# Fitting a Helical Minibinder to Acylphosphatase

How does a small protein hold a surface that is greasy in one spot and positively charged in the next? The site studied here, on an acylphosphatase from Methylococcales, poses that problem. A loop presents a bare aromatic ring beside exposed backbone, and the helix that follows carries basic side chains. A binder must cover the ring with nonpolar groups, answer the charges, and satisfy the polar backbone.

Nothing here was measured in a laboratory: the structures are computed, and each effect is called from how a structure prediction model scores the interface.

Target sequence: MKQHLKIYISGHVQGVFFRVSTQKKANRFGITGWVRNCADGRVEIDASGEQTDMEEFINWCHQGPNSAQVSHVSTQPLPDAIASRHFKIH

Starting binder sequence: MDDDFDTLDERRKLLRELDSAADDAYENGNVEKLREVLERLKSIHQKESEKMDEDEDDAAAKILRMFEGMIDDIDDLLDDLEEDDDDDDDDDED

This is the structural model for those sequences.
């Protein structure tokens, strides 16, 4: 079952290789979409993929790269699956 | 000597620069540039470690562990690129 989620990650999550680490992890799980740094200090992810892969991807988001300190992960389902074949850094 | 507040602010600025460099290098498959980021992190870690004659300071130890984590993160990216450069023939992997 395909899912499309908006994910927001809070904590000490910018300047710690979060975006590039997210891209690497997304590629491994077949997650497509994008990641960006928000002006408010959060990391925003637009993610599409299979439900079981998405669950593992989100579990990783709670940890992040080794230098990150993740305090909160927010997920919001979106109504449409994205047909992207790639995961990009914005 | 270890002013953690000022040191953290300087590290944030440096980390943003290294963060952007790593994004660009990884997306472009630029292993050489990513190694430059790694070497810079190792150099900073070494210098901070040498300044810690008072290594009882929890804040200073936390900063060193942060750089150790970042070094590990860059090593992981390098491993991914070097393996993918050898075999990875799909940039649109399904």
């Amino acid at each position: 079952m395909k899912q499309h989620l908006k994910i927001y990650i809070s904590g000490h999550v910018q300047g710690v290789f979060f975006r590039v680490s997210t891209q690497k992890k997304a590629n491994r799980f077949g997650i497509t979409g994008w990641v960006r740094n928000c002006a408010d200090g959060r990391v925003e992810i637009d993610a599409s993929g299979e439900q079981t892969d998405m669950e593992e991807f989100i579990n990783w988001c709670h940890q992040g790269p080794n230098s990150a300190q993740v305090s909160h992960v927010s997920t919001q389902p979106l109504p449409d699956a994205i047909a992207s074949r790639h995961f990009k850094i914005h | 000597m270890d002013d953690d507040f000022d040191t953290l602010d300087e590290r944030r600025k440096l980390l943003r620069e290294l963060d952007s460099a790593a994004d660009d290098a990884y997306e472009n498959g630029n292993v050489e540039k990513l190694r430059e980021v790694l070497e810079r992190l190792k150099s900073i870690h070494q210098k901070e470690s040498e300044k810690m004659d008072e290594d009882e300071d929890d804040a200073a130890a936390k900063i060193l562990r942060m750089f150790e984590g970042m070094i590990d993160d860059i090593d992981d990216l390098l491993d991914d690129l070097e393996e993918d450069d050898d075999d990875d023939d799909d940039d649109d992997e399904d």

The binder is a 94-residue minibinder that meets the target with three helices. On helix 1, D19 pairs with the target's R19 and bonds to loop backbone at G15 and F17, while A22, D23, Y26 and E27 continue along the target's helix and reach I89. Helix 2 offers L41 to F17. On helix 3, M70 and I74 also cover F17, D73 bonds to N66 and S67, and L77 and D80 lie near K24.

Each mutant below is built on the parent, the best design so far, and replaces it only if predicted to be better.

## 1. L77->V with D80->N

The binder is changed by L77->V and D80->N, both on helix 3. In the parent, L77 packs against the target's V20 and K24, and D80 lies against K24. What follows for binding is a large predicted impairment. V77 keeps V20 but loses K24, N80 still touches K24, and E27 elsewhere drops its hydrogen bond to Q23. A likely reason is lost bulk at 77 and lost negative charge beside K24, though the pair cannot separate them.

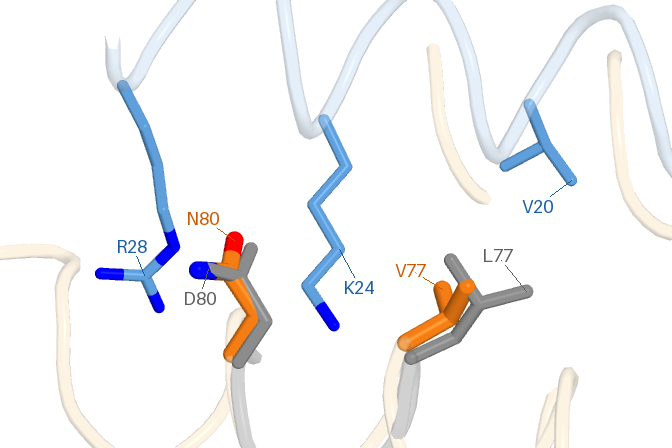
Close-up of L77->V and D80->N near the target's V20 and K24, with the old side chains gray, the new ones orange and the target's residues blue. Here and below, any dashes link polar atoms that lie close in one sampled model; the text goes by what most predictions agree on, which may be fewer bonds.

## 2. E27->V with G69->E

The edits are E27->V on helix 1 and G69->E on helix 3. E27's side chain hydrogen-bonds to the target's Q23 and to the backbone of I89; G69 only grazes N66 and S67. Once both are introduced, the interaction between binder and target is predicted to weaken greatly. The model finds no dependable placement for this mutant, so new contacts cannot be read. Valine cannot make the side-chain hydrogen bonds of glutamate, which may be part of the cause.

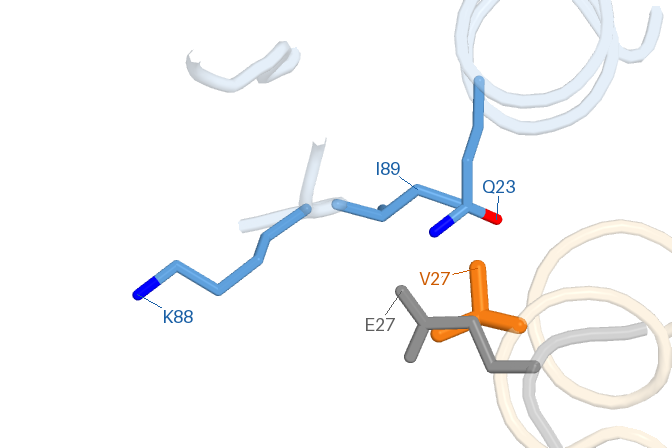
Close-up of E27->V, laid onto the earlier design's pose, near the target's Q23 and I89.

## 3. L77->V with D94->E

Here L77->V returns, now with D94->E at the binder's far end. L77 packs against V20 and K24 of the target; D94 has no steady contact with it. Swapped into the parent, the pair is expected to impair binding severely. This time V77 keeps K24 and loses V20, and E27 again loses its bond to Q23. Valine is smaller than leucine and may be unable to cover both neighbors. D94->E keeps its charge and stays clear of the target, so L77->V is the likelier culprit, though not a proven one.

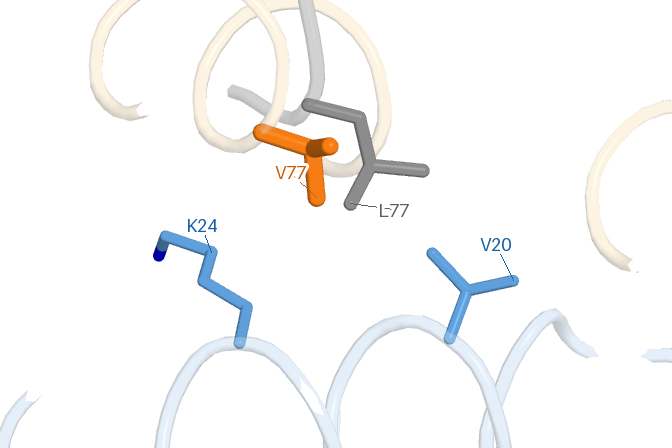
Close-up of L77->V beside the target's V20 and K24.

## 4. E27->H with D80->I

The binder is changed by E27->H on helix 1 and D80->I on helix 3. E27 bonds to the target's Q23 and to I89's backbone, and D80 sits against K24. What follows for binding is, by prediction, another large impairment. No trustworthy arrangement emerges, so the fate of H27 and I80 at the interface is unknown. Both edits remove an acidic group, and I80 would leave K24 facing a nonpolar side chain, a plausible but unisolated reason.

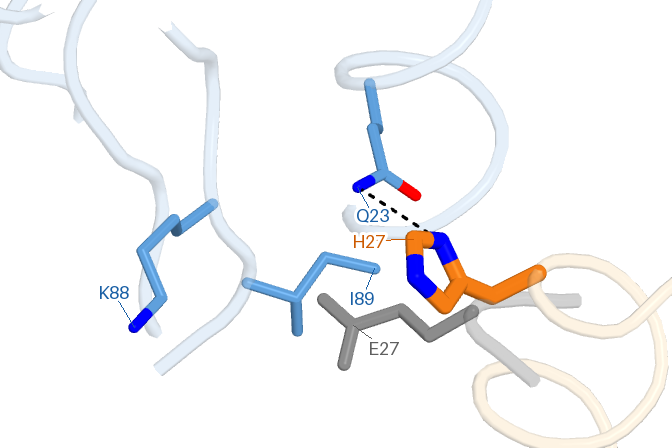
Close-up of E27->H near the target's Q23 and I89.

## 5. D23->V with D72->E

The edits are D23->V on helix 1 and D72->E on helix 3. D23 forms a salt bridge with the target's R19, bonds to the backbone of V20, and touches I89. D72 merely brushes N66. Once both are introduced, the interaction is predicted to strengthen, and this mutant becomes the parent. V23 gives up the polar contacts but keeps I89, and E72 still only brushes N66. Elsewhere, D76 gains a backbone hydrogen bond to K24 while L77 loses its contact there. Valine may suit nonpolar I89 better, with D19 still available to pair with R19.

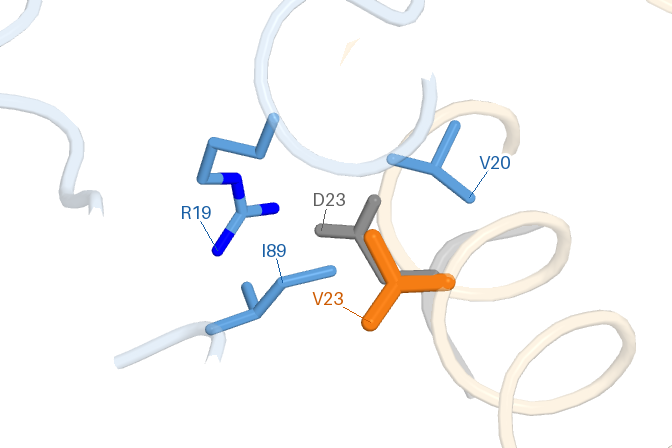
Close-up of D23->V near the target's R19, V20 and I89.

## 6. D19->Y with M70->L

Next come D19->Y on helix 1 and M70->L on helix 3. D19 holds the salt bridge to the target's R19, bonds to G15's backbone, and packs against G15 and F17; M70 packs against F17 and S67. Swapped into the parent, the pair is expected to impair binding badly. The predicted pose is too uncertain to show what replaces those contacts. Tyrosine lacks aspartate's negative charge, so R19 probably loses its partner; the share owed to M70->L is unclear.

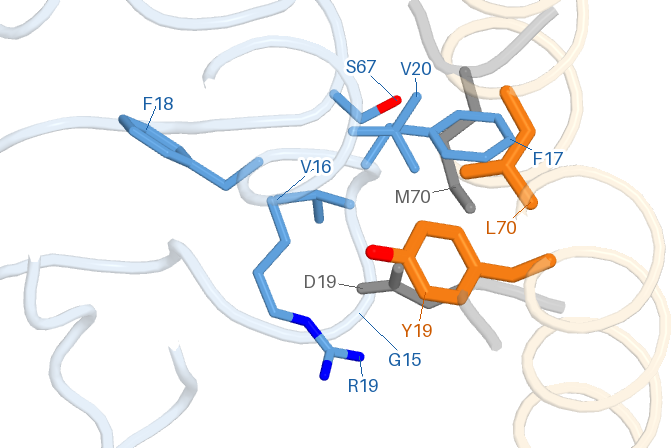
Close-up of D19->Y and M70->L near the target's G15, F17, R19 and S67.

## 7. D73->I with D76->E

The binder is changed by D73->I and D76->E, both on helix 3. D73 hydrogen-bonds to the side chains and backbone of N66 and S67 in the target and packs against P65 and N66. D76 offers a backbone hydrogen bond to K24. What follows for binding is no net effect, by prediction, and the parent stays. I73 turns to F17, E76 only grazes K24, M70 gains V16, and E27 loses its contact with I89. New nonpolar contact may roughly offset the lost hydrogen bonds.

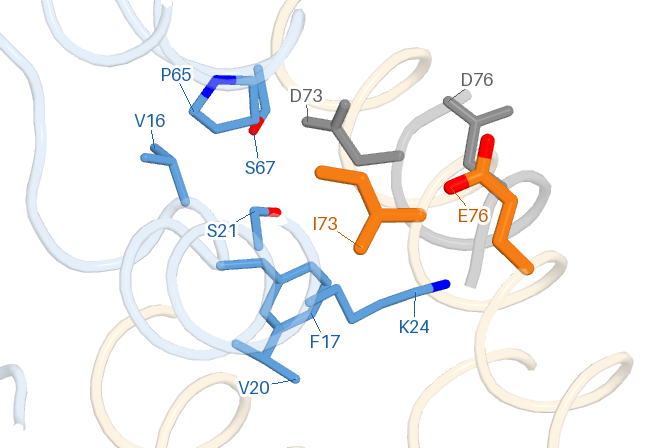
Close-up of D73->I and D76->E near the target's F17, K24, P65 and S67.

## 8. Y26->I with L41->W

The edits are Y26->I on helix 1 and L41->W on helix 2. Y26 packs against V20 and K24 of the target, and L41 covers F17. Once both are introduced, the interaction is predicted to weaken greatly. The mutant has no reliably placed interface to examine. Isoleucine lacks tyrosine's broad ring, and tryptophan is much bulkier than leucine; either change could disturb the fit.

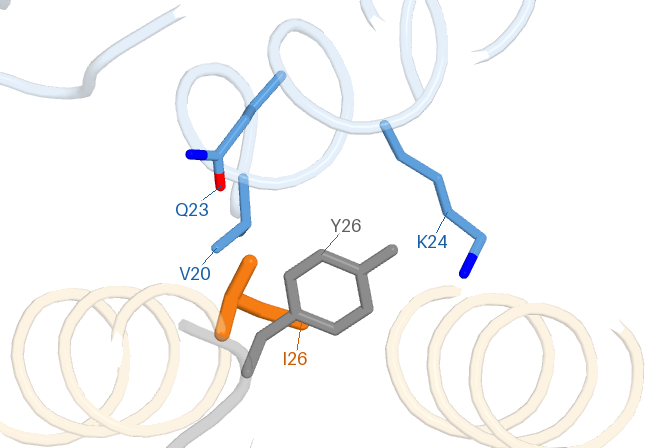
Close-up of Y26->I near the target's V20 and K24.

## 9. D73->I with I74->A

D73->I appears again, now beside I74->A on helix 3. D73 makes its hydrogen bonds to N66 and S67 of the target, while I74 packs against F17. Swapped into the parent, the pair is expected to boost binding, and both edits are carried forward. I73 packs against F17 and P65, and A74 just grazes F17. M70 gains V16, M66 gains S67, and D19 adds a bond to V16's backbone; contacts from E27 to I89 and from D76 and D80 to K24 disappear. Perhaps I73 takes over the nonpolar cover while small A74 makes room.

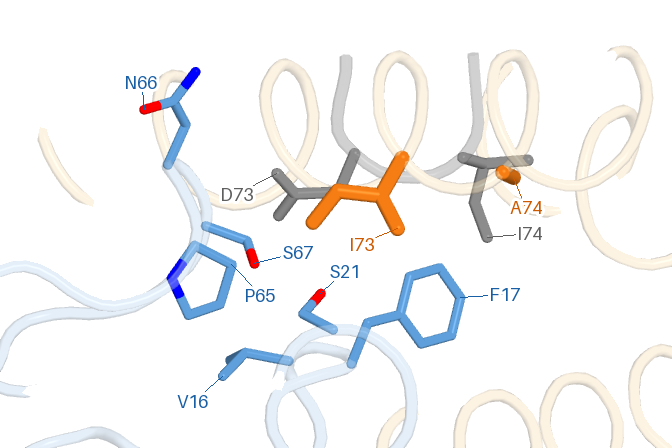
Close-up of D73->I and I74->A near the target's F17, P65, N66 and S67.

## 10. L15->Y with M70->H

The binder is changed by L15->Y on helix 1 and M70->H on helix 3. L15 packs against the target's G15; M70 packs against V16, F17 and S67. What follows for binding is a large predicted impairment. The model commits to no clear pose, leaving the new contacts unknown. Histidine is more polar than methionine and may suit nonpolar V16 and F17 less well, but L15->Y could contribute too.

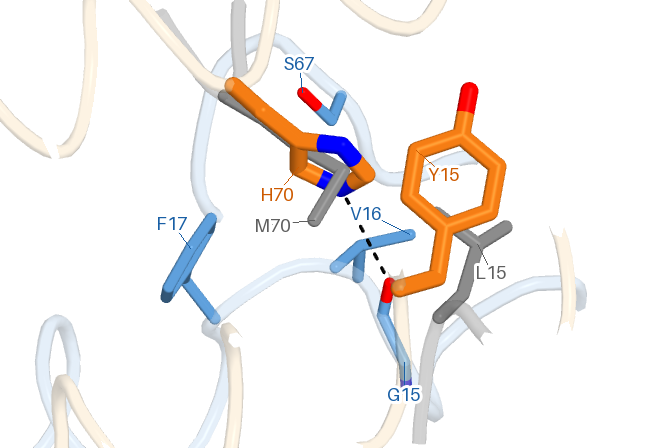
Close-up of L15->Y and M70->H near the target's G15, V16, F17 and S67.

## 11. R16->K with A22->H

Both edits, R16->K and A22->H, lie on helix 1. R16 lightly touches Q14 and G15 of the target, whereas A22 packs against F17. Once they are introduced, the interaction is predicted to weaken greatly, again without a pose firm enough to interpret. R16->K preserves positive charge at a marginal contact, so suspicion falls on A22->H, whose larger, more polar side chain may crowd F17.

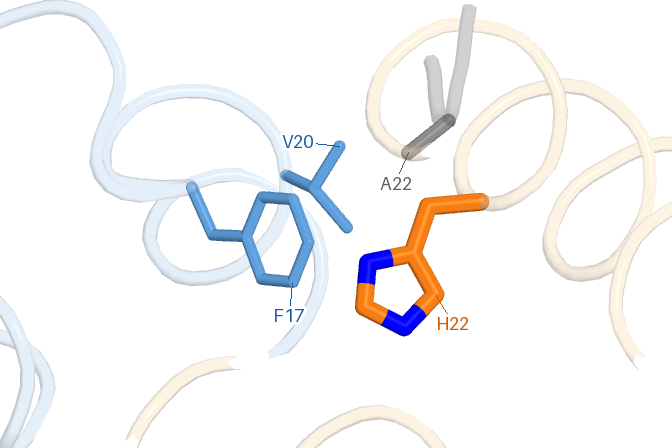
Close-up of A22->H near the target's F17 and V20.

## 12. Y26->K with A74->S

The edits are Y26->K on helix 1 and A74->S on helix 3. Y26 packs against the target's V20 and K24, and A74 just grazes F17. Swapped into the parent, the pair is expected to impair binding plainly, though the interface remains readable. K26 keeps V20 and gains a hydrogen bond to Q23 but loses K24; S74 grazes F17 as before, and V23 gains V20. A lysine near K24 sets like charges close together, a probable cost.

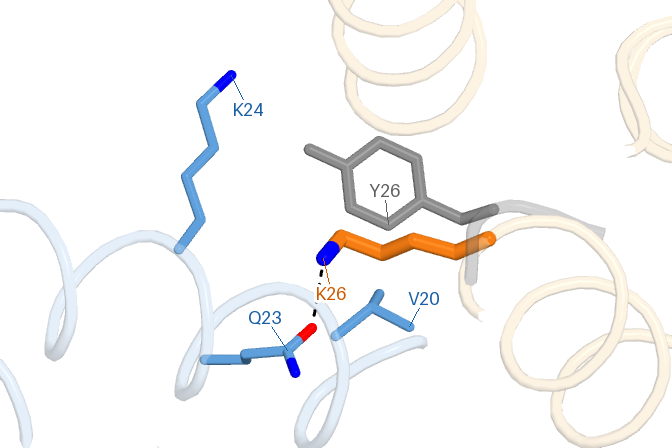
Close-up of Y26->K near the target's V20, Q23 and K24.

## 13. D19->N with R65->M

The binder is changed by D19->N on helix 1 and R65->M on helix 3. D19 pairs with the target's R19 and bonds to the backbone of G15, V16 and F17; R65 barely reaches N66. What follows for binding is, by prediction, a large impairment. No settled interface is available for comparison. Asparagine is close to aspartate in size but uncharged, so the missing charge opposite R19 is a reasonable suspect.

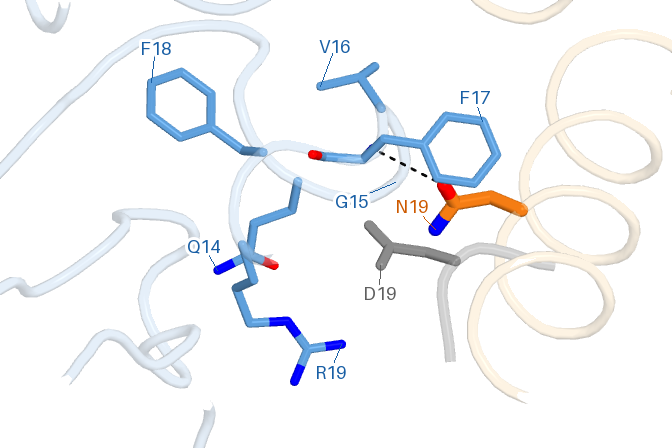
Close-up of D19->N near the target's G15, V16, F17 and R19.

## 14. L15->Q with S20->D

Helix 1 takes both edits, L15->Q and S20->D. L15 packs against G15 of the target, and S20 only brushes R19. Once they are introduced, the interaction is predicted to strengthen, and the mutant becomes the parent. Q15 still packs against G15 and adds a side-chain hydrogen bond to its backbone. D20 forms a salt bridge with R19, while D19 loses its bond to V16's backbone. Polar and acidic groups plausibly suit these neighbors better, though the edits' shares are unknown.

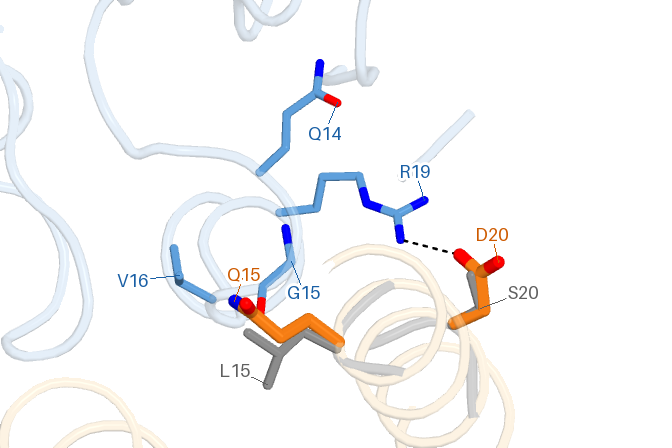
Close-up of L15->Q and S20->D near the target's G15 and R19.

## 15. D19->W with L77->F

The edits are D19->W on helix 1 and L77->F on helix 3. D19 keeps its salt bridge to the target's R19 and its contacts with G15 and F17; L77 packs against V20 and K24. Swapped into the parent, the pair is expected to impair binding severely, with no pose that can be trusted. Tryptophan is bulky and uncharged, so it cannot replace the salt bridge, but L77->F may also do harm.

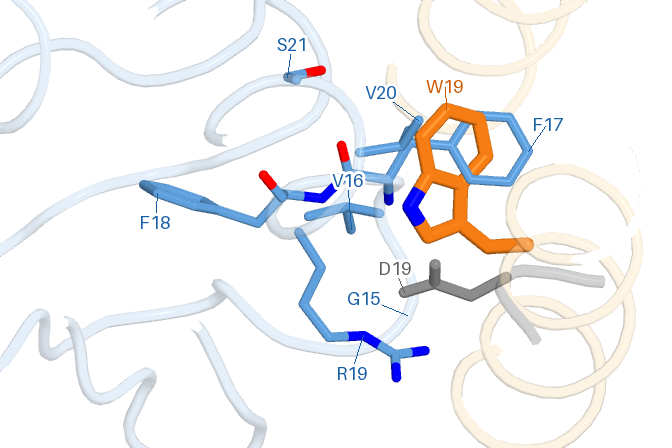
Close-up of D19->W, laid onto the earlier design's pose, near the target's G15, F17 and R19.

## 16. L18->A with M66->K

The binder is changed by L18->A on helix 1 and M66->K on helix 3. L18 grazes the target's F17, and M66 packs against V16 and S67. What follows for binding is a plain impairment, by prediction. A18 now packs against F17, but K66 only skims H12, V16 and S67. D19, V23 and E27 each gain a contact, while D80 loses its salt bridge to K24. Charged lysine is a poorer match for V16 than methionine, which may outweigh the gains.

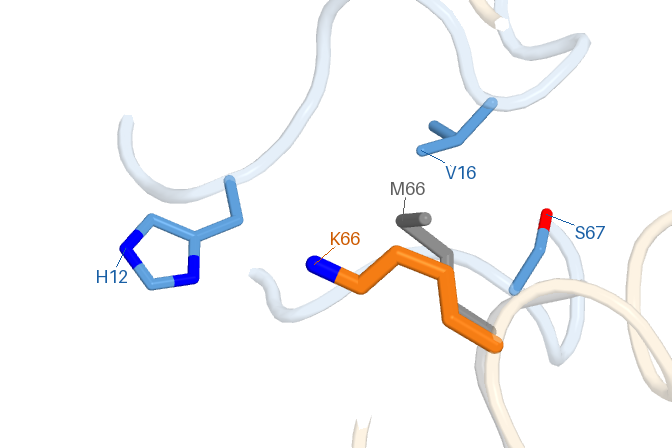
Close-up of M66->K near the target's H12, V16 and S67.

## 17. Q15->G with D20->K

On helix 1, the edits are Q15->G and D20->K. Q15 bonds to the backbone of the target's G15, and D20 forms a salt bridge with R19. Once both are introduced, the interaction is predicted to weaken greatly. G15 of the binder only grazes G15 of the target, and K20 only grazes R19. D19 and E27 gain contacts, but Y26 loses K24. Glycine has no side chain to bond with, and lysine brings like charge toward R19.

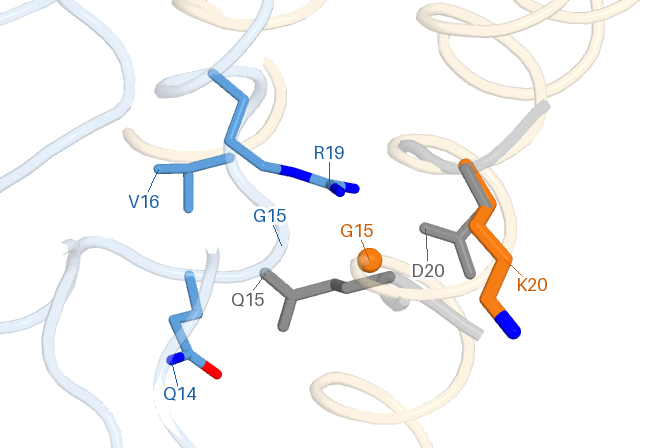
Close-up of Q15->G and D20->K near the target's G15 and R19.

## 18. D19->I with I73->Y

The edits are D19->I on helix 1 and I73->Y on helix 3. D19 pairs with the target's R19 and bonds to G15's backbone, and I73 packs against F17 and P65. Swapped into the parent, the pair is expected to impair binding severely. The new arrangement cannot be resolved with confidence. Isoleucine brings no charge to R19, a likely loss; whether the larger tyrosine also hurts cannot be told.

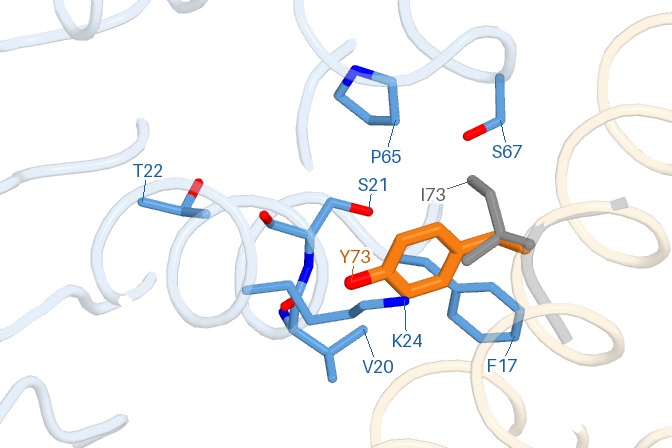
Close-up of I73->Y, laid onto the earlier design's pose, near the target's F17 and P65.

## 19. A22->T with R65->F

The binder is changed by A22->T on helix 1 and R65->F on helix 3. A22 packs against the target's F17, and R65 has no steady contact. What follows for binding is no net effect, by prediction, so the parent stands. T22 still packs against F17, and F65 only brushes N66. Threonine is perhaps small enough to be tolerated beside the ring.

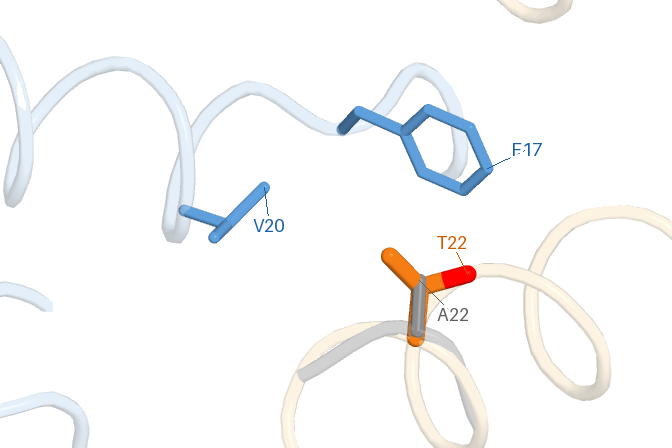
Close-up of A22->T near the target's F17 and V20.

## The best design and its lessons

The best design is the mutant from section 14, carrying L15->Q, S20->D, D23->V, D72->E, D73->I and I74->A. It is predicted to bind far better than the starting binder.

Final binder sequence: MDDDFDTLDERRKLQRELDDAAVDAYENGNVEKLREVLERLKSIHQKESEKMDEDEDDAAAKILRMFEGMIEIADDLLDDLEEDDDDDDDDDED

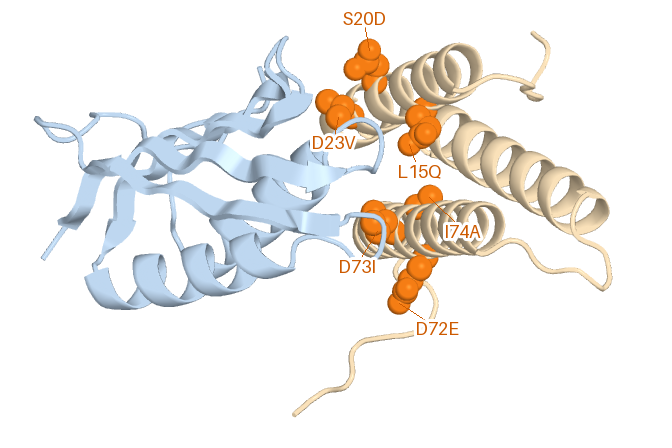
The whole final complex, with the target pale blue, the binder pale orange, and the side chains that differ from the start shown as orange spheres.

The predictions favor a binder that divides its chemistry as this site does. Around the target's R19 they favor acid: D19 is replaced by Y, N, W and I, each time with a large predicted loss, although always alongside another edit. D20 adds a second salt bridge, and lysine there fares badly in company with Q15->G. At position 15, a side chain able to hydrogen-bond to the loop backbone looks useful.

Around F17 they favor nonpolar cover of measured size. L41, M70 and I73 supply it, while position 22 should stay small: alanine and threonine serve, and histidine probably does not. I73 replaces several hydrogen bonds yet appears in a better design, so polar contacts are not always worth keeping. V23 teaches the same beside I89.

Toward K24, the predictions favor leucine at 77, tyrosine at 26 and an acid at 80; E27 also seems worth keeping for its bond to Q23. What to avoid is positive charge near R19 or K24, the loss of D19's charge, and bulky or polar replacements against F17. Because every edit came with a partner, these remain expectations about each position, not isolated effects.